# Reading mutations in a minibinder for a DinB family protein

The binder covers a patch of a DinB family protein from Bacillales where helices, loops and short strands meet. This target surface mixes hydrophobic side chains with polar groups and exposed backbone. The binder is a helical minibinder of 88 residues.

Target sequence: MNKPFLQLYDYHMWANERVWNHLQSLPEGVFLQEVNLGFKSIAEVFGHLAAAEEVWFARIKEESPPSLAARPFANMEAVRQYMSQLQTEHHEYLASVGDMGKVVTYHNTAGEAFQNSISEILQQVVNHGTYHRGNITTMLRHLGHKGIITDYIAFLRV

Starting binder sequence: SRPRWRDKSLVPESGEEFYRNLMEAYRDYRAGKASLSEVLDYIRAILLAVYRKGDYELLRALYKTAVDVLREKFGLTDDEIALGFINP

Backbone model:
């Protein structure tokens, strides 16, 4: 029933794992290295990604939102451990949703009310992940390291 | 005599109270006793605490106050403010 939406989230998990593996293959200091390209470091981008996804899924579940503060990660192992657990829970939840067209109401971080369907919010989570993995790739190249390909079409050709 | 903005547990109950705290932070910033990053951390902590409580009327008031002070006193552009408070 939810196969197209699960495919989108499968892509999100696949793309994250590729970036995690690549980062773990690089010198240890790269993760925390100050780059100041919209974020202080790659660690801060991951902290933001984790926090944002948690808030969006709380909205889908109609639960009280957690803190939107970037999660503090000391290294890539911490990112992998935290986000792998999060993704397992989110994947199971998405598989259980009966109506991806269900509309939820939420307030943004300025306190303004909005309405979106679960499917639209999933698109936001996946697109937001893609956007910031692009930022991470740019940061890596700025720091003198190779980026990594996480295009959706590359996932479909696996 | 420690400034109120240094204690993130003291959540303002109105835009007026938040403004007073932010003006204390601005004074410390101008005096070299605080960095912009520390002031932004304070603002983020307060807004997130109010957001977590679900008090959206207060949140709207505090958010507007923060944006106004950052723009008018600290001289931040709308883009700089948006980068400091990524708003899903």
């Amino acid at each position: 029933m939810n196969k197209p939406f699960l495919q989108l989230y499968d892509y999100h998990m696949w793309a994250n794992e590729r970036v995690w593996n690549h980062l773990q293959s690089l010198p240890e200091g790269v993760f925390l290295q100050e780059v100041n390209l919209g974020f202080k470091s790659i660690a801060e981008v991951f902290g933001h990604l984790a926090a944002a996804e948690e808030v969006w899924f709380a909205r889908i579940k109609e639960e009280s939102p957690p803190s939107l503060a970037a999660r503090p990660f000391a290294n890539m192992e911490a990112v992998r451990q935290y986000m792998s657990q999060l993704q397992t829970e989110h994947h199971e939840y998405l598989a259980s949703v009966g109506d991806m067209g269900k509309v939820v109401t939420y307030h943004n971080t300025a306190g303004e009310a909005f309405q979106n369907s679960i499917s639209e919010i999933l698109q936001q989570v996946v697109n937001h992940g893609t956007y910031h993995r692009g930022n991470i790739t740019t940061m890596l190249r700025h720091l003198g390291h190779k980026g990594i390909i996480t295009d959706y079409i590359a996932f479909l050709r696996v | 005599s420690r400034p109120r903005w240094r204690d993130k547990s003291l959540v303002p109950e109105s835009g007026e109270e938040f403004y007073r705290n932010l003006m204390e932070a601005y004074r410390d910033y101008r005096a070299g006793k605080a960095s912009l990053s520390e002031v932004l951390d304070y603002i983020r902590a307060i807004l997130l605490a109010v957001y977590r409580k679900g008090d959206y009327e207060l949140l709207r008031a505090l958010y507007k106050t923060a944006v106004d002070v950052l723009r008018e006193k600290f001289g931040l552009t709308d883009d700089e403010i948006a980068l400091g408070f990524i708003n899903p």

All structures and binding outcomes here are computer predictions, not measurements. Every mutation is in the binder, and each mutant is compared with the working design, the best one up to that point.

## 1. Leu48Asp

What is the binding verdict on Leu48Asp?

Very favorable: predicted binding is much stronger. In the binder's second helix, Leu48 only rests against target Leu68. Aspartate keeps that contact and hydrogen-bonds to the target's Ser67 and Leu68 backbone, while binder Arg52 also meets Ser67. Pairing with this loop's polar groups probably explains the advantage over leucine. Leu48Asp is carried forward.

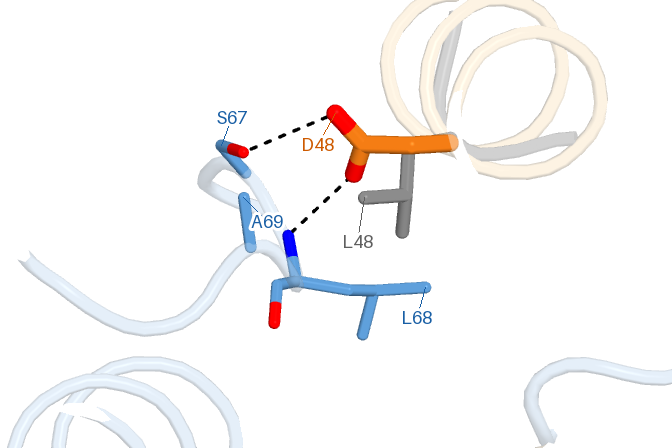
Leu48Asp, with the old side chain in gray, the new one in orange, and target Ser67, Leu68 and Ala69 in blue. In every panel, a dashed line is a polar contact in that particular model; only those that persist from model to model count as bonds in the text.

## 2. Arg52Pro and Tyr56Glu

Should Arg52Pro with Tyr56Glu be avoided?

Yes, predicted binding drops. Pro52 still touches target Pro66 and Ser67, while Glu56 gains a hydrogen bond to target His107 but loses Gly111. Binder Asp48 also loses its hydrogen bonds, perhaps because proline distorts their shared helix. Either mutation could be responsible, and neither is kept.

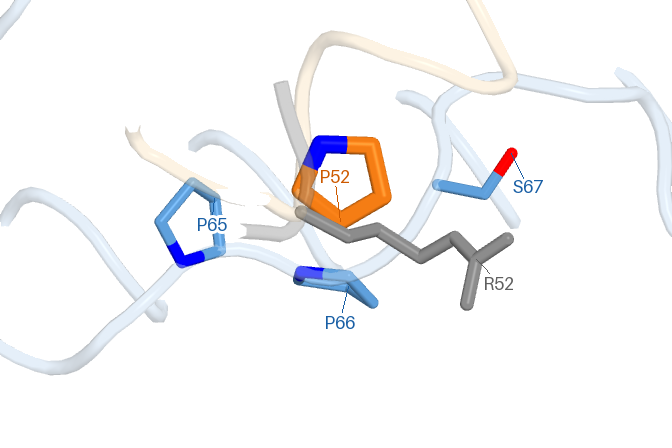
Arg52Pro beside target Pro65, Pro66 and Ser67.

## 3. Pro88Ile

Would you expect Pro88Ile to destabilize the complex?

No, the complex is predicted to be more stable. At the binder's C-terminus, proline touches target Trp56, whereas isoleucine also reaches Ala52 and Val55. Its backbone keeps a hydrogen bond to target Arg59 and adds bonding to Thr109. The larger side chain seems to fill this hydrophobic patch better, and Pro88Ile joins the working design.

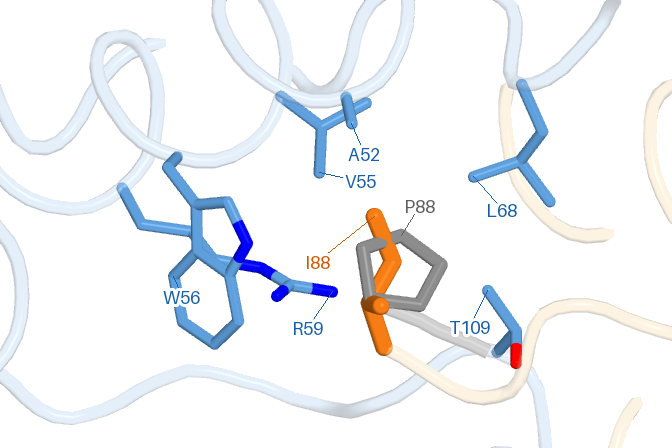
Pro88Ile among target Ala52, Val55, Trp56, Arg59 and Thr109.

## 4. Ile88Leu

Does Ile88Leu help, hurt or make no difference?

It is predicted to be neutral. Leucine covers the same target residues, Ala52, Val55 and Trp56. Hydrogen bonds to target Thr109 are lost, while binder Asp41 gains a salt bridge with target Lys40. The patch apparently accepts either hydrophobic shape. Ile88 stays.

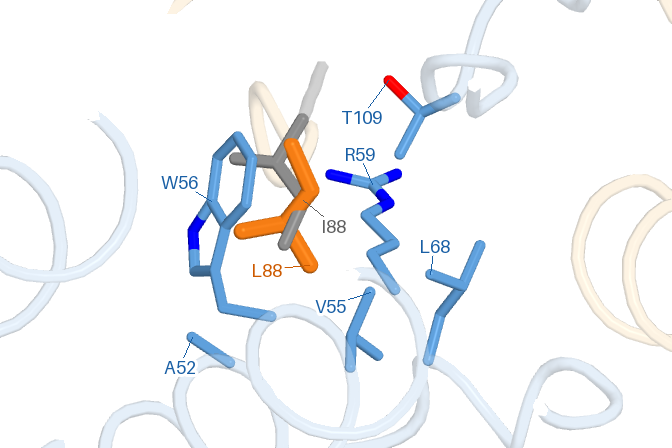
Ile88Leu against target Ala52, Val55, Trp56 and Thr109.

## 5. Tyr63Leu

Does Tyr63Leu favor or disfavor binding?

It disfavors binding in the model. Both side chains touch target Ala110 from the binder's third helix. Nearby, binder Leu59 loses target Gly111, but other contacts form, so the contacts offer no clear explanation. Tyr63 is retained.

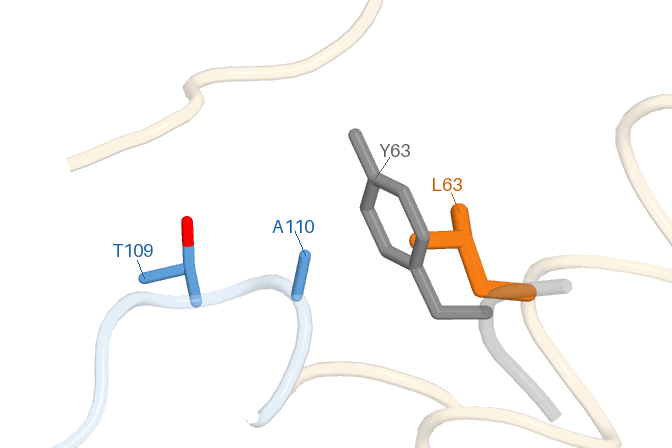
Tyr63Leu next to target Thr109 and Ala110.

## 6. Asp48Leu and Tyr51Glu

What do Asp48Leu and Tyr51Glu together do to affinity?

They lower predicted affinity sharply, and the binder can no longer be placed reliably on the target. In the working design, Asp48 bonds to the target's Ser67 and Leu68 backbone, while Tyr51 bonds to target Arg59 and lies against Pro65, Leu68 and Thr109. Replacing both plausibly removes the second helix's main attachments. The pair is discarded.

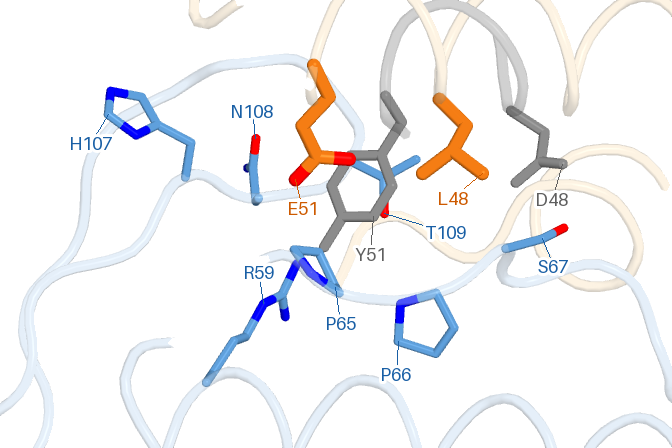
Tyr51Glu and Asp48Leu with target Arg59, Pro65, Ser67 and Thr109.

## 7. Arg60Tyr

What is the verdict on Arg60Tyr?

Indifferent: predicted binding shows no real change. Arg60, in the binder's third helix, hydrogen-bonds to the backbone of target Gly111, whereas tyrosine leans on target Glu112. One interaction may substitute for the other, or neither may matter much. Arg60 remains.

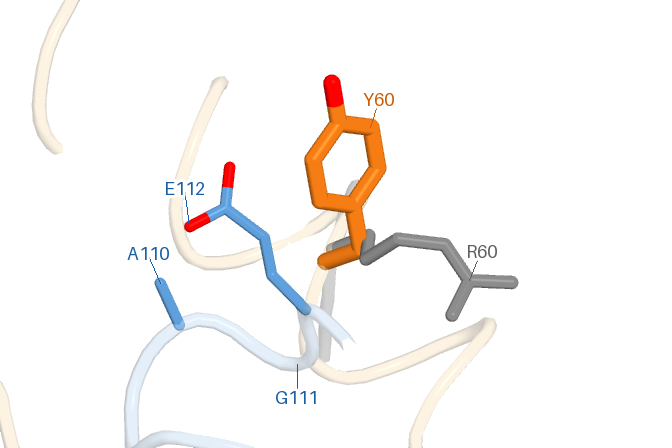
Arg60Tyr near target Ala110, Gly111 and Glu112.

## 8. Tyr51Phe and Ile88Phe

Is Tyr51Phe with Ile88Phe a combination to avoid?

Not necessarily, as its computed effect is neutral. Lacking the hydroxyl, Phe51 loses the hydrogen bond to target Arg59, but it keeps its other neighbors and adds target Val55. Phe88 holds the hydrophobic patch and extends to target Leu68. Extra packing may offset the lost bond. The working design is unchanged.

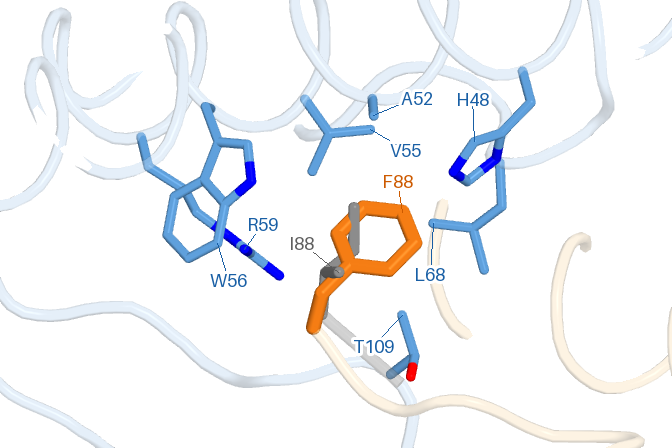
Ile88Phe among target Ala52, Val55, Trp56, Leu68 and Thr109.

## 9. Tyr56Leu

Would you expect Tyr56Leu to make the complex less stable?

Yes, the modelled complex is destabilized. From the binder's third helix, tyrosine spans target His107 and Gly111, but leucine reaches only His107. Glutamate here lost Gly111 too, which suggests that the ring's reach is useful. Tyr56 stays.

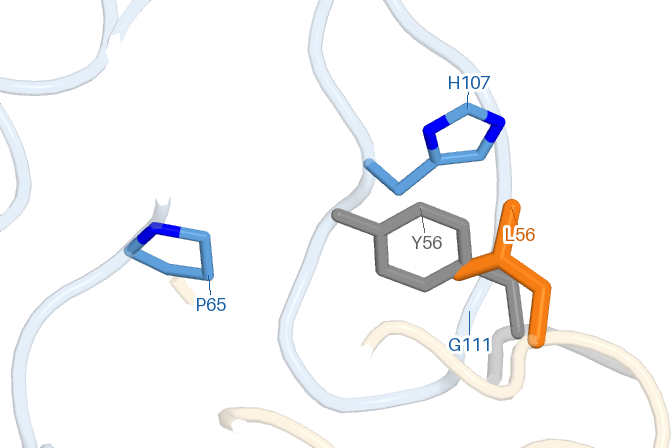
Tyr56Leu beside target Pro65, His107 and Gly111.

## 10. Leu59Phe

How would you rate Leu59Phe: helpful, harmful or neutral?

It hurts predicted binding badly. Binder Leu59 sits against the target turn formed by Thr109, Ala110 and Gly111. Phenylalanine trades Gly111 for target Leu68, while binder Tyr51 and Tyr63 lose their contacts with the turn. The ring is probably too bulky to fit without shifting its neighbors. Leu59 is retained.

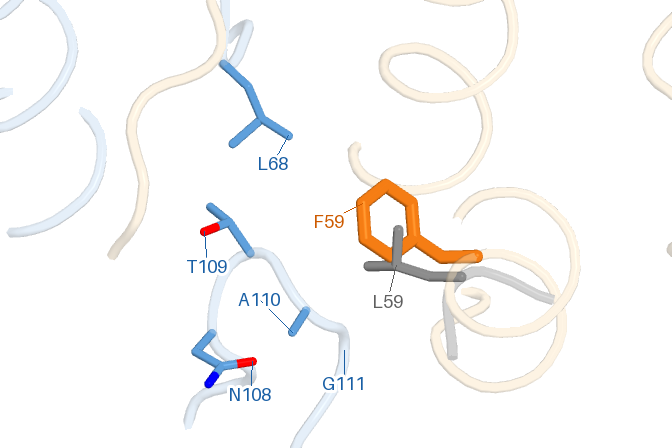
Leu59Phe with target Leu68, Thr109, Ala110 and Gly111.

## 11. Gly54Glu and Ile86Arg

Do Gly54Glu and Ile86Arg together favor or disfavor binding?

They are predicted to favor it. Both lie in binder loops. Gly54 has no lasting target contact, whereas glutamate hydrogen-bonds to target Ser64 and touches Pro65. Position 86 moves from target His48 to Phe39. The new polar contact may help, but the credit cannot be divided. Both mutations are carried forward.

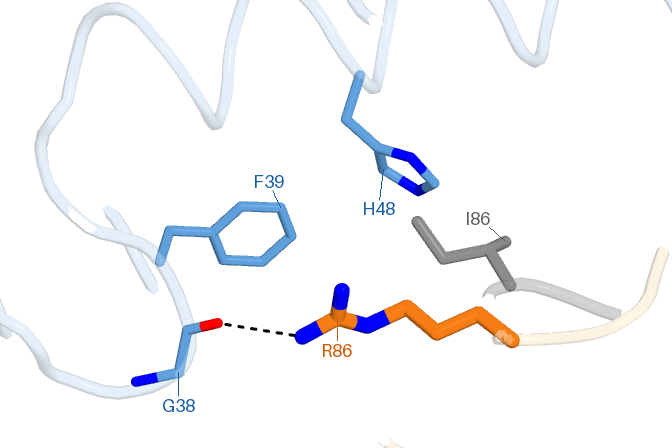
Ile86Arg near target Gly38, Phe39 and His48.

## 12. Leu83Phe and Phe85Leu

What happens to affinity with Leu83Phe and Phe85Leu?

Computed affinity rises. Neither original residue, both in the binder's fourth helix, touches the target consistently. Phe83 now lies against target Gly38 and Phe39, while Leu85 still has no regular partner. Binder Asp41 gains a salt bridge with target Lys40, although binder Arg44 brings a like charge nearby. The ring may contribute, but its effect is not isolated. Both mutations enter the working design.

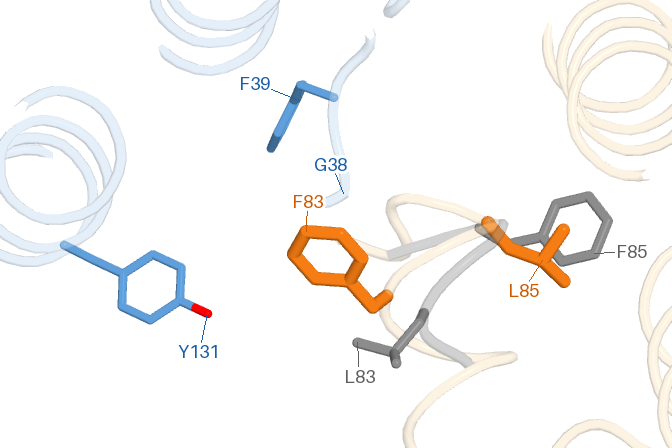
Leu83Phe and Phe85Leu with target Gly38, Phe39 and Tyr131.

## 13. Tyr51Ile and Leu59Arg

What is the binding verdict on Tyr51Ile with Leu59Arg?

Very unfavorable: predicted binding is much weaker. Ile51 loses tyrosine's hydrogen bonds to target Arg59 and the His107 backbone. The binder's new arginine bonds to the backbone of target Asn108, but places a long, charged side chain where leucine fitted. Either change could be costly, and neither is kept.

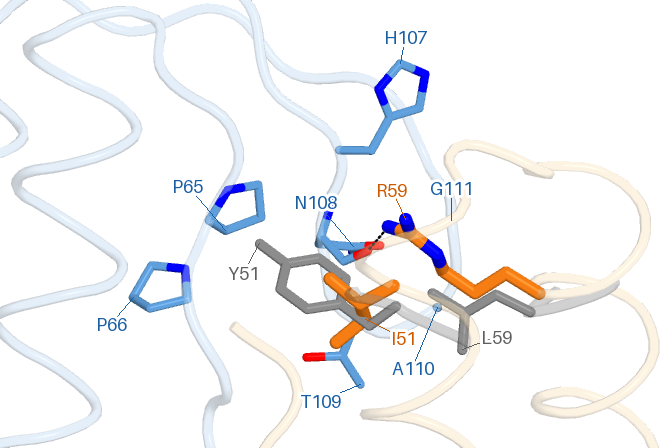
Tyr51Ile and Leu59Arg facing target Pro65, His107, Asn108 and Thr109.

## 14. Phe83Glu

Should Phe83Glu be avoided?

Not necessarily, since predicted binding is about the same. Glutamate only grazes target Gly38 and loses Phe39. The ring's contacts therefore look dispensable, a caution against crediting them for the gain in mutant 12. The working design keeps Phe83.

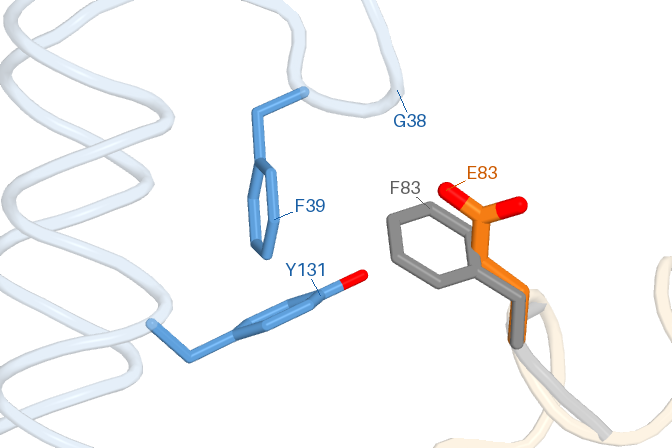
Phe83Glu beside target Gly38, Phe39 and Tyr131.

## 15. Tyr63Leu

Would you expect Tyr63Leu to destabilize the complex of the current working design?

Yes, predicted stability falls. Leucine again keeps the contact with target Ala110, but binder Leu59 loses target Thr109 and binder Phe83 loses target Phe39. As Leu59 also lost a contact in mutant 5, tyrosine may help seat it against the turn. Tyr63 stays.

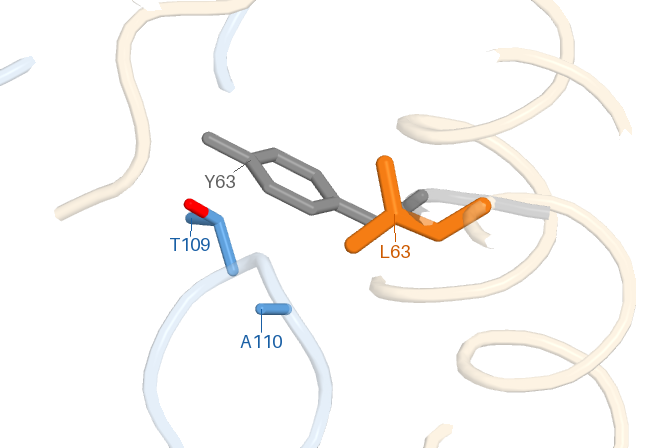
Tyr63Leu alongside target Thr109 and Ala110.

## 16. Asn87His

Is Asn87His helpful, harmful or neutral?

It helps predicted binding. In the binder's terminal loop, histidine preserves asparagine's hydrogen bond to target Thr109 and adds contacts with Asn108 and Ala110. Its ring seems to supply packing surface while remaining a polar partner. Asn87His is carried forward.

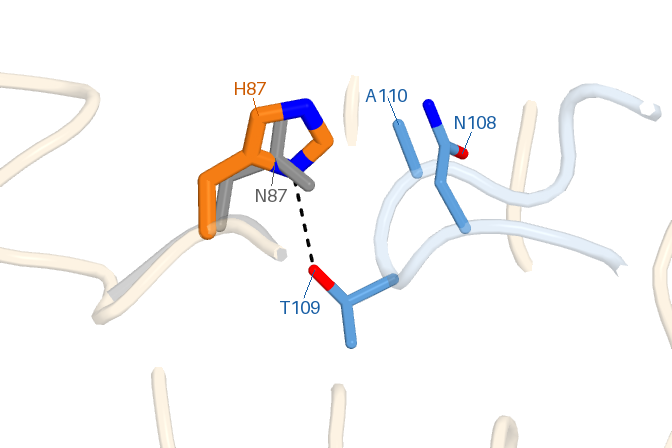
Asn87His against target Asn108, Thr109 and Ala110.

## 17. Asp48Phe

Does Asp48Phe favor or disfavor binding?

It does neither in the model. Phenylalanine gives up the hydrogen bonds to the target's Ser67 and Leu68 backbone and rests on Leu68 and Ala69. Binder Tyr51 and Tyr63 also gain contacts. Broad aromatic packing can apparently stand in for polar bonding here. Asp48 remains.

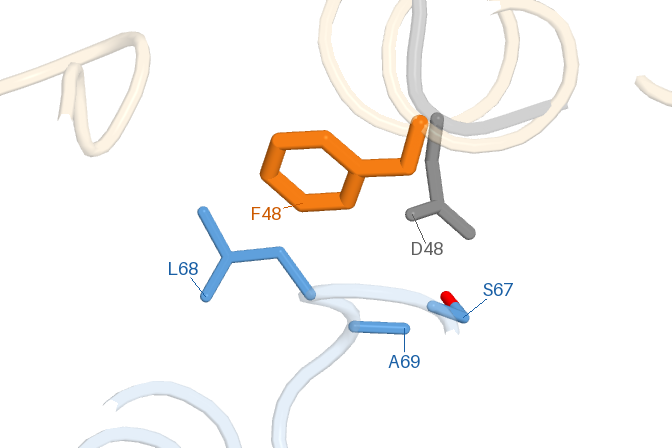
Asp48Phe next to target Ser67, Leu68 and Ala69.

## 18. Asp48Leu and Leu59Thr

What do Asp48Leu and Leu59Thr do to affinity?

They lower the expected affinity. Leu48 touches target Leu68 and Ala69, with neither aspartate's hydrogen bonds nor phenylalanine's broad face. The smaller Thr59 keeps target Ala110 and Gly111 but loses Thr109. Mutant 1 suggests that position 48 contributes, while threonine's share is unknown. Neither mutation is kept.

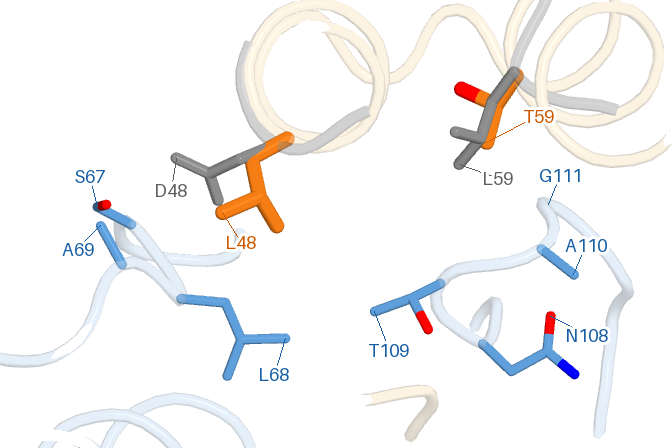
Leu59Thr and Asp48Leu with target Ser67, Leu68, Ala69, Thr109, Ala110 and Gly111.

## What this target wants from a binder

The best design overall is mutant 16, predicted to bind far better than the start through a confidently modelled interface. It carries Leu48Asp, Gly54Glu, Leu83Phe, Phe85Leu, Ile86Arg, Asn87His and Pro88Ile.

Final binder sequence: SRPRWRDKSLVPESGEEFYRNLMEAYRDYRAGKASLSEVLDYIRAILDAVYRKEDYELLRALYKTAVDVLREKFGLTDDEIAFGLRHI

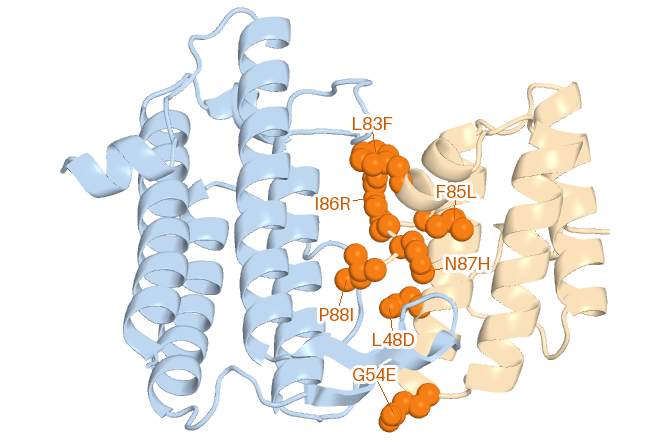
The final complex, with the target in pale blue, the binder in pale orange and the side chains that differ from the start as orange spheres.

Along the target loop from Ser64 to Ala69, the predictions favor a hydrogen-bonding aspartate at binder position 48, with phenylalanine doing about as well. Beside it, binder position 51 appears to suit an aromatic ring.

Around the target turn from His107 to Gly111, they favor binder Leu59 flanked by Tyr56 and Tyr63, along with a histidine at position 87 that both packs and hydrogen-bonds. The target's Ala52, Val55 and Trp56 suit a sizeable hydrophobic residue at binder position 88, such as isoleucine or leucine. Binder Glu54 with Arg86, and Phe83 with Leu85, are supported only as pairs, and positions 60 and 83 each tolerate a very different side chain.

The predictions argue against leucine at binder positions 48, 56 and 63, proline at 88 and especially phenylalanine at 59. On the evidence of paired mutations alone, they also discourage glutamate or isoleucine at 51, proline at 52, glutamate at 56, and arginine or threonine at 59.